A phenylalanine on a helix of the target, a heme-binding protein from Pseudomonadota, marked this site, lying among valine and leucine side chains with charged residues around them. A minibinder of 63 residues met that surface mainly through its first and third helices. All structures and outcomes here were computed, reflecting a model's picture of the interface and no laboratory measurement.

Target sequence: MSLSRLLLSATVAGLLPLANAAQAPQPLLDAANLSLAGASALLEQAVAKAIGEGVHPCIAVTDASGYLLAFKRMDGAAPGCVEAAIKKANSAAINDVDTVVFYDLARKDNLQLGSIPGILPAVAGLVIRQQGQRVGGIGVAGGAGDSQEQRFATELVRAFEKTLPVPPTLEEHRP

Starting binder: DDDDDDDEFFREKLYDFVELVARKQGLSEEEALELFEELWENRNTPEGRKRLLAVVLDHIASQ

Structure prediction before any mutation:
Amino acid sequence: MSLSRLLLSATVAGLLPLANAAQAPQPLLDAANLSLAGASALLEQAVAKAIGEGVHPCIAVTDASGYLLAFKRMDGAAPGCVEAAIKKANSAAINDVDTVVFYDLARKDNLQLGSIPGILPAVAGLVIRQQGQRVGGIGVAGGAGDSQEQRFATELVRAFEKTLPVPPTLEEHRP
Amino acid sequence: DDDDDDDEFFREKLYDFVELVARKQGLSEEEALELFEELWENRNTPEGRKRLLAVVLDHIASQ
């Protein structure tokens, strides 16, 4: 009886090392990043939506690091919206925060936020996400005011995010 | 005029932001909801805005 209990204890101890495998820092990250094809599809949807609403904005789309992938200036959009849209998209993507959060803080009592490089306290810069993970950014400027631009961009991003592929879980990876 | 629309979209974006931050910090769903409610209910007080600013700046610094 005692000998069989000793053997079971040794067997269990021999299996425990599998559970404590040391984790080395990973030299590479796997992260989805918006492609030109994705950015172009989003811009096509944005233009169609803008036509339907009778507005003529600038729309900029970046990758997850805030670098410009695609841009459209609709006919009649003021030239000042070009840099505004690009900076809104960049600011959202690099900070992983929709710029309306910066806008709300700055307009109340935190004007100094606008002096931090990369923070643009203006509405309608949004992070594009796949299941909560940043894949890009979008900026909309030169529409029909802050509320319209924010609503337009929010609705656009929500619709686009639903079209993104959902990666399979490891448990569902069966032949 | 636009203040009401801004509040509606801000509330939604605040919720999404707090959920993101909570997930990255390993907070439970209950803890995330408590943080969101605290930030939302106090959004127009100096204390609430300082709290939100700290959360935002911590998030940016941890990227």

That phenylalanine was the target's F102. Each round mutated the best binder so far, called the reference, and mutations were carried forward only where stated.

Round 1 combined F10Y and Q63K and was predicted to impair binding. In helix 1, F10 had packed against the target's V101 and D104, while the terminal Q63 had hydrogen-bonded to target R134. The variant could not be placed confidently, and neither mutation could be blamed individually.

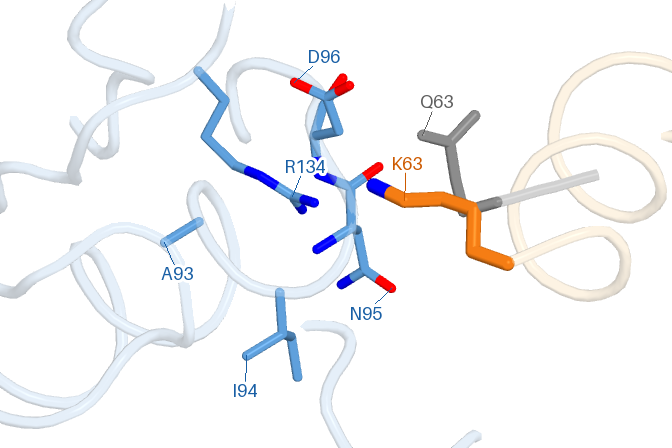
Q63K near target N95, D96 and R134, with the old side chain gray, the new one orange and target residues blue. Dashes in these pictures mark polar contacts in a single prediction; a bond that most other predictions lack is treated as absent in the text.

In round 2, F10K alone was predicted to be damaging. No reliable pose emerged. Although lysine might have paired with the target's D104, it probably covered neighboring V101 less well than the nonpolar ring had.

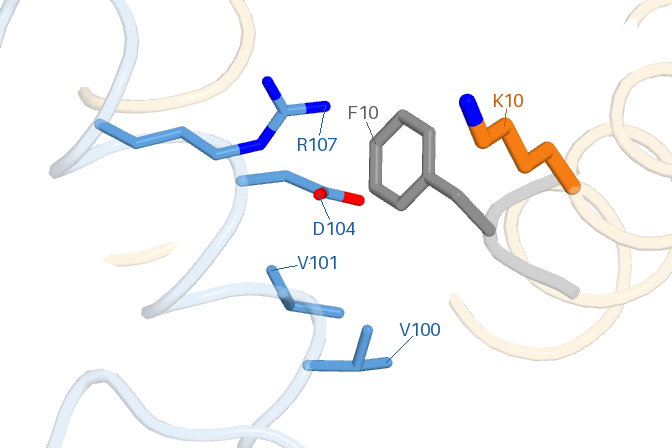
F10K beside target V101 and D104.

E12Q, in round 3, was predicted to destabilize the complex. E12 had formed a salt bridge from helix 1 to the target's R158. The new arrangement was uncertain, but glutamine resembles glutamate in shape, which suggested that the charge mattered.

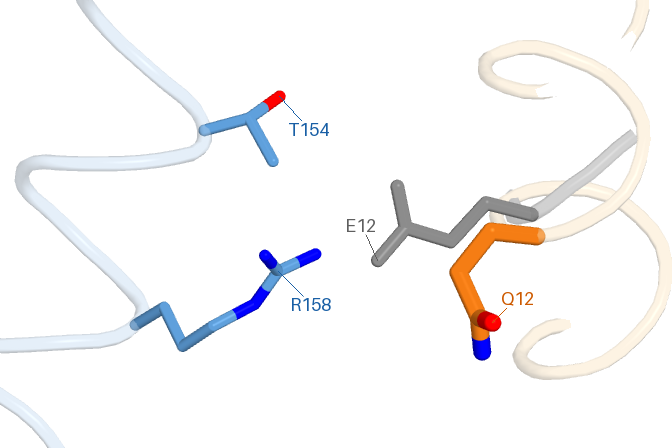
E12Q with target T154 and R158.

Round 4 introduced L20T, which was predicted to improve binding. This helix 1 leucine had only grazed the target's D96, R129 and G132, whereas threonine packed against R129 and hydrogen-bonded to it. A small side chain bearing a hydroxyl apparently suited this polar edge. The variant became the reference.

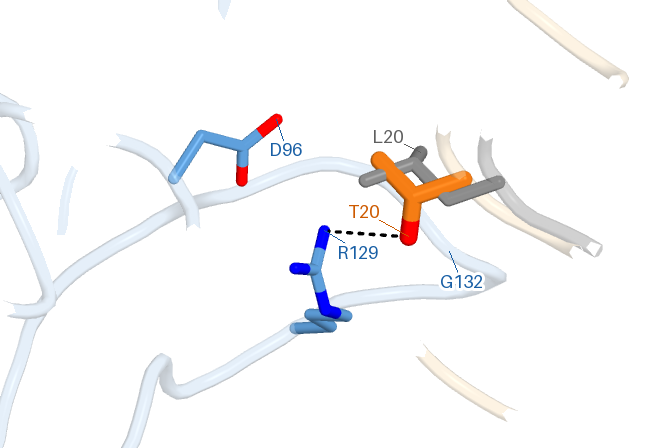
L20T among target D96, R129 and G132.

For R43V in round 5, the prediction was impaired binding. In the reference, this loop arginine had merely brushed the target's K108, and the variant had no dependable pose, so the contacts did not explain the loss.

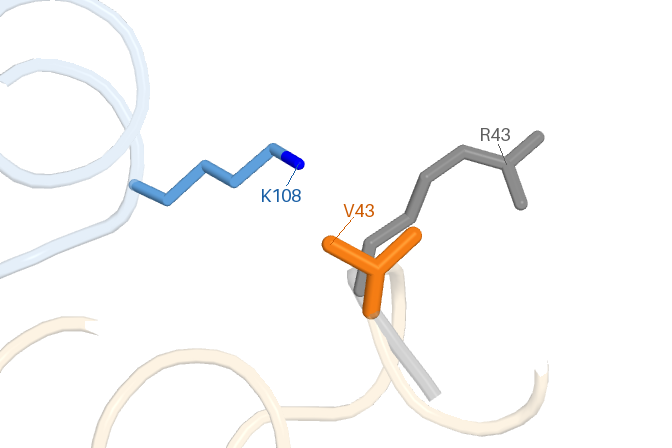
R43V near target K108, overlaid on the reference pose.

Round 6 made V56N and was predicted to be severely damaging. From helix 3, V56 had rested against the target's F102 and L105. Asparagine's position was unresolved, but an amide there would probably give up water without finding hydrogen-bond partners in return.

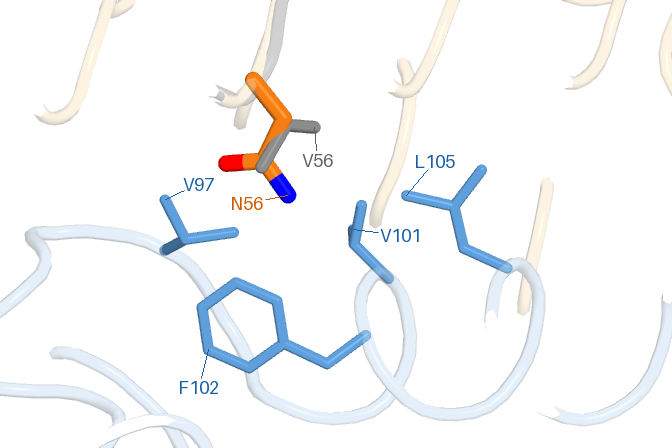
V56N near target F102 and L105, superimposed on the reference pose.

Round 7 tried V56I, also predicted to be damaging, though less so. Isoleucine preserved the hydrophobic character, yet no trustworthy pose resulted. Together, the two substitutions suggested that the patch at target F102 and L105 selected for small size as well as nonpolar chemistry.

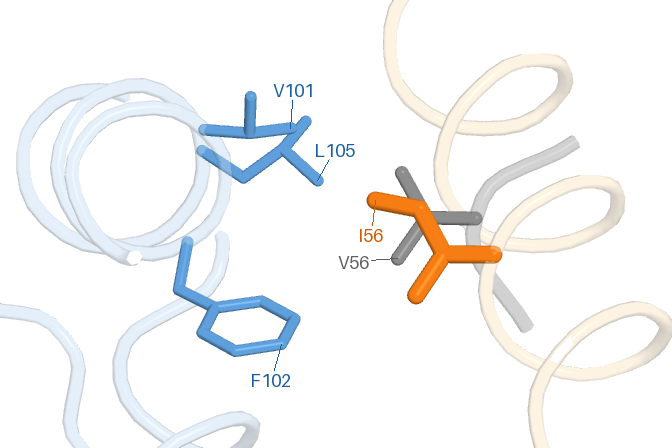
V56I with target V101, F102 and L105.

I60R, in round 8, was predicted to be tolerated, leaving the reference unchanged. In helix 3, I60 had packed against the target's N95 and F102. Arginine gave up F102 but reached target I119 and hydrogen-bonded to N95 and the P117 backbone, while binder K13 lost its packing against target D98. These gains and losses seemed to cancel.

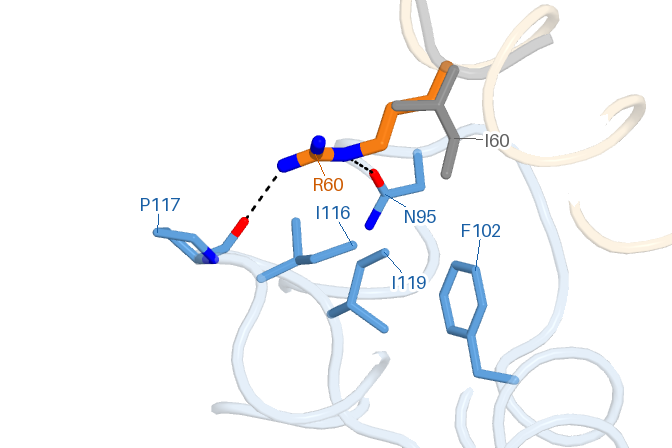
I60R among target N95, F102, P117 and I119.

Round 9 paired D6Y with F10Q and was predicted to destabilize the complex. Early in helix 1, D6 had made only glancing contact with the target's S147, while F10 had covered target V101 and D104. Losing the ring was a plausible cause, but the pose was uncertain and the two effects could not be separated.

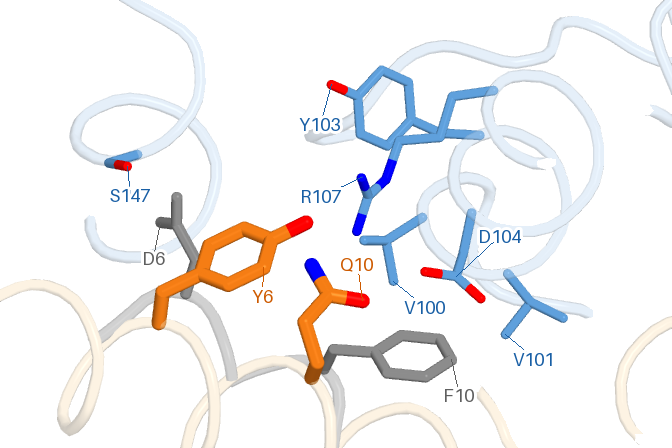
D6Y and F10Q near target V101, D104 and S147, laid over the reference pose.

In round 10, F9Q was predicted to be advantageous. Glutamine kept the phenylalanine's packing from helix 1 against the target's Q150 and R151, adding hydrogen bonds to the S147 side chain and the backbones of S147 and R151. Binder D5 also gained a hydrogen bond to S147, although K13 stopped packing against target D98. An amide seemed to use polar groups that the ring could only cover, and Q9 was carried forward.

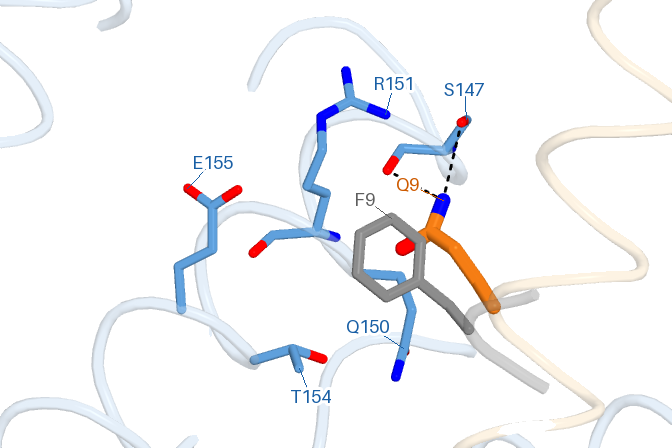
F9Q beside target S147, Q150 and R151.

Round 11 joined the reversal Q9F to H59F, and binding was predicted to be greatly impaired. The mutations removed the Q9 amide and a helix 3 histidine that had hydrogen-bonded to the side chain and backbone of target D96. No convincing pose remained. The reversal presumably surrendered the previous gain, and H59F may have added to the cost.

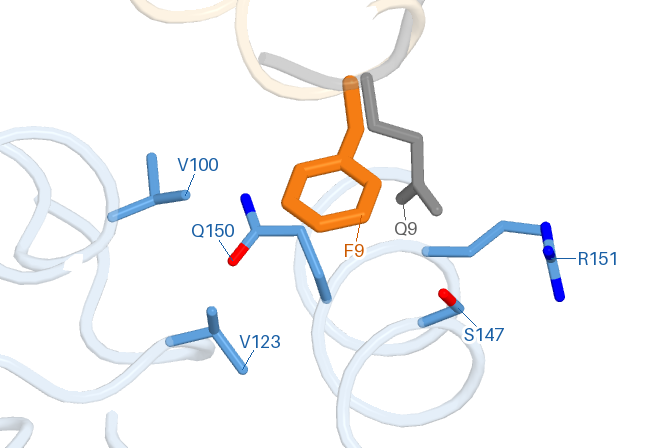
Q9F with target S147, Q150 and R151.

R43E, in round 12, was predicted to destabilize the complex sharply. The backbone of R43 had hydrogen-bonded to the target's K108 in this reference, and the variant could not be positioned reliably. A backbone contact did not explain why both valine and glutamate fared poorly, though arginine may have supported the loop's shape.

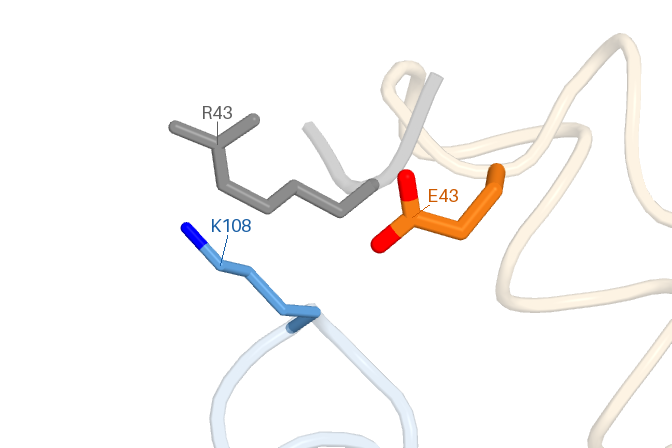
R43E next to target K108.

Round 13 brought E37Q and R49I, together predicted to stabilize the complex greatly. Position 37, in helix 2, had no lasting target contact before or after. In helix 3, isoleucine kept R49's packing against the target's K108 but lost its contacts with D109, including a salt bridge. Farther along, H59 traded side-chain contacts with target D96 for a hydrogen bond to the N95 backbone, and I60 reached target I119. Helix 3 may have settled more favorably, but neither mutation could be credited alone. Both entered the reference.

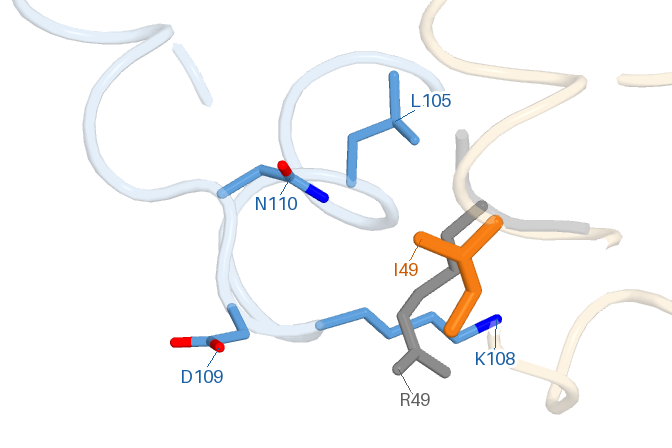
R49I near target L105, K108 and D109.

E12K and K24A, in round 14, were predicted to be highly damaging. Both helix 1 residues had formed salt bridges, E12 with the target's R158 and K24 with its D96. The new contacts were uncertain, but losing both pairs and putting a positive charge near R158 offered a likely explanation.

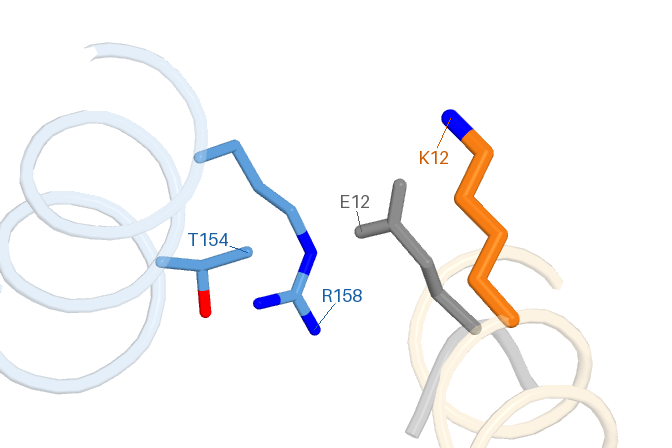
E12K beside target T154 and R158.

Round 15 tested I60V, which was predicted to be neutral. Valine retained contact with the target's N95, F102 and I119, suggesting that the extra carbon was dispensable. Elsewhere, binder Q63 gained packing against N95, while Q9 lost contact with target S147 and Q150. The reference kept isoleucine.

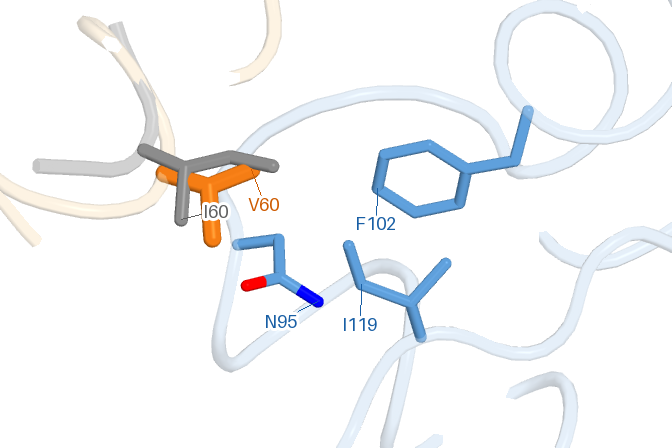
I60V with target N95, F102 and I119.

With I60Y in round 16, the complex was predicted to be strongly destabilized, and no clear pose was found. Since valine and the long, flexible arginine had both been tolerated, the difficulty may have been fitting a rigid ring among the target's N95, F102 and I119.

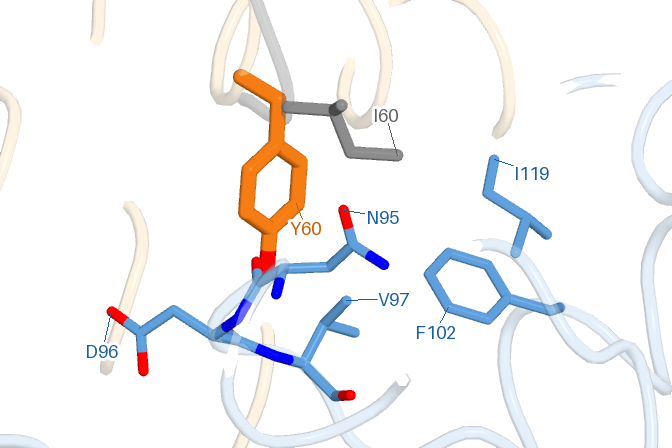
I60Y near target N95, F102 and I119, overlaid on the reference pose.

Round 17 made N44W and was predicted to impair binding severely. The loop asparagine had hydrogen-bonded to the target's K108. Tryptophan instead lay against R107 and K108, and binder H59 and Q63 gained packing against target D96. The added contact apparently could not make up for the lost hydrogen bond or for bulk in the loop.

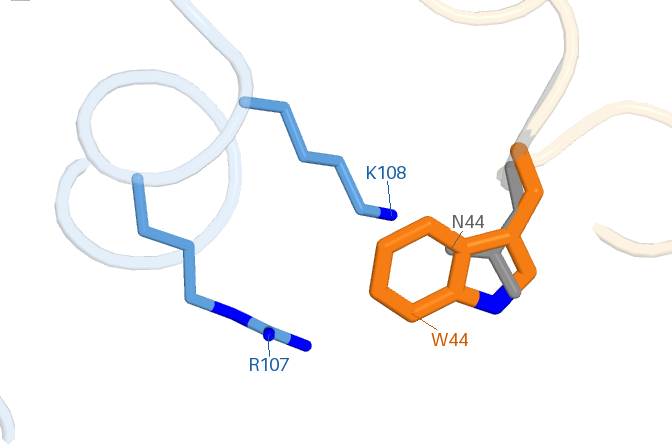
N44W beside target R107 and K108.

In round 18, F10Q with V56I was predicted to be very damaging. The pair altered packing at both ends of the target patch formed by V101, F102, D104 and L105, leaving the pose in doubt. V56I had been unfavorable alone, as had every variant lacking F10, so both may have contributed.

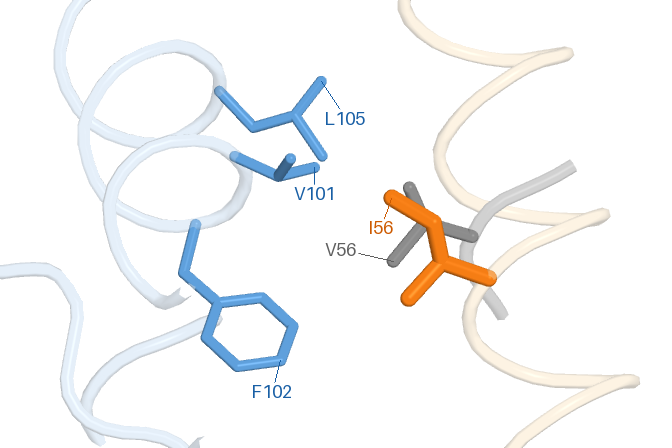
V56I near target V101, F102 and L105.

The best design overall came from round 13. It carried F9Q, L20T, E37Q and R49I, had a confidently modelled interface, and was predicted to bind far better than the start.

Final binder: DDDDDDDEQFREKLYDFVETVARKQGLSEEEALELFQELWENRNTPEGIKRLLAVVLDHIASQ

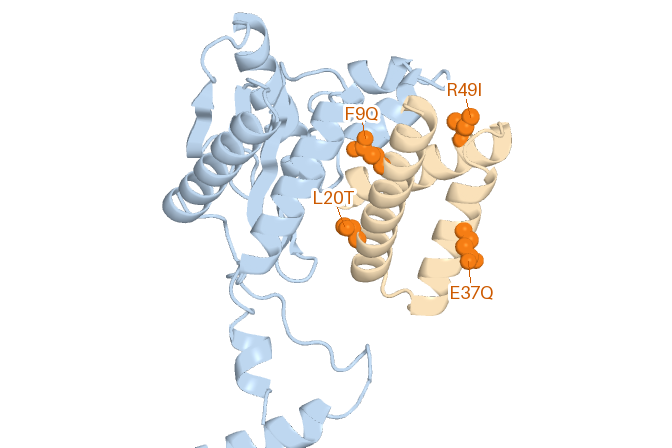
The whole final complex, with the target pale blue, the binder pale orange and side chains that differ from the start as orange spheres.

For this target, the predictions favored a closely fitted hydrophobic center: binder F10 against target V101, F17 against V97, L52 and L53 against L105, and the small V56 against F102 and L105. Binder position 60 accepted isoleucine, valine or arginine.

Around that center, they favored polar partners: binder Q9 by target S147, T20 by R129, N44 by K108, and H59 by the backbone of N95 and D96. Binder E12 and K24 supplied opposite charges for target R158 and D96. R43 was best retained, and Q37 and I49 were favored as a pair. The predictions argued against replacing F10, removing the negative charge at 12, making 56 larger or polar, and putting bulky aromatic rings at 44 or 60.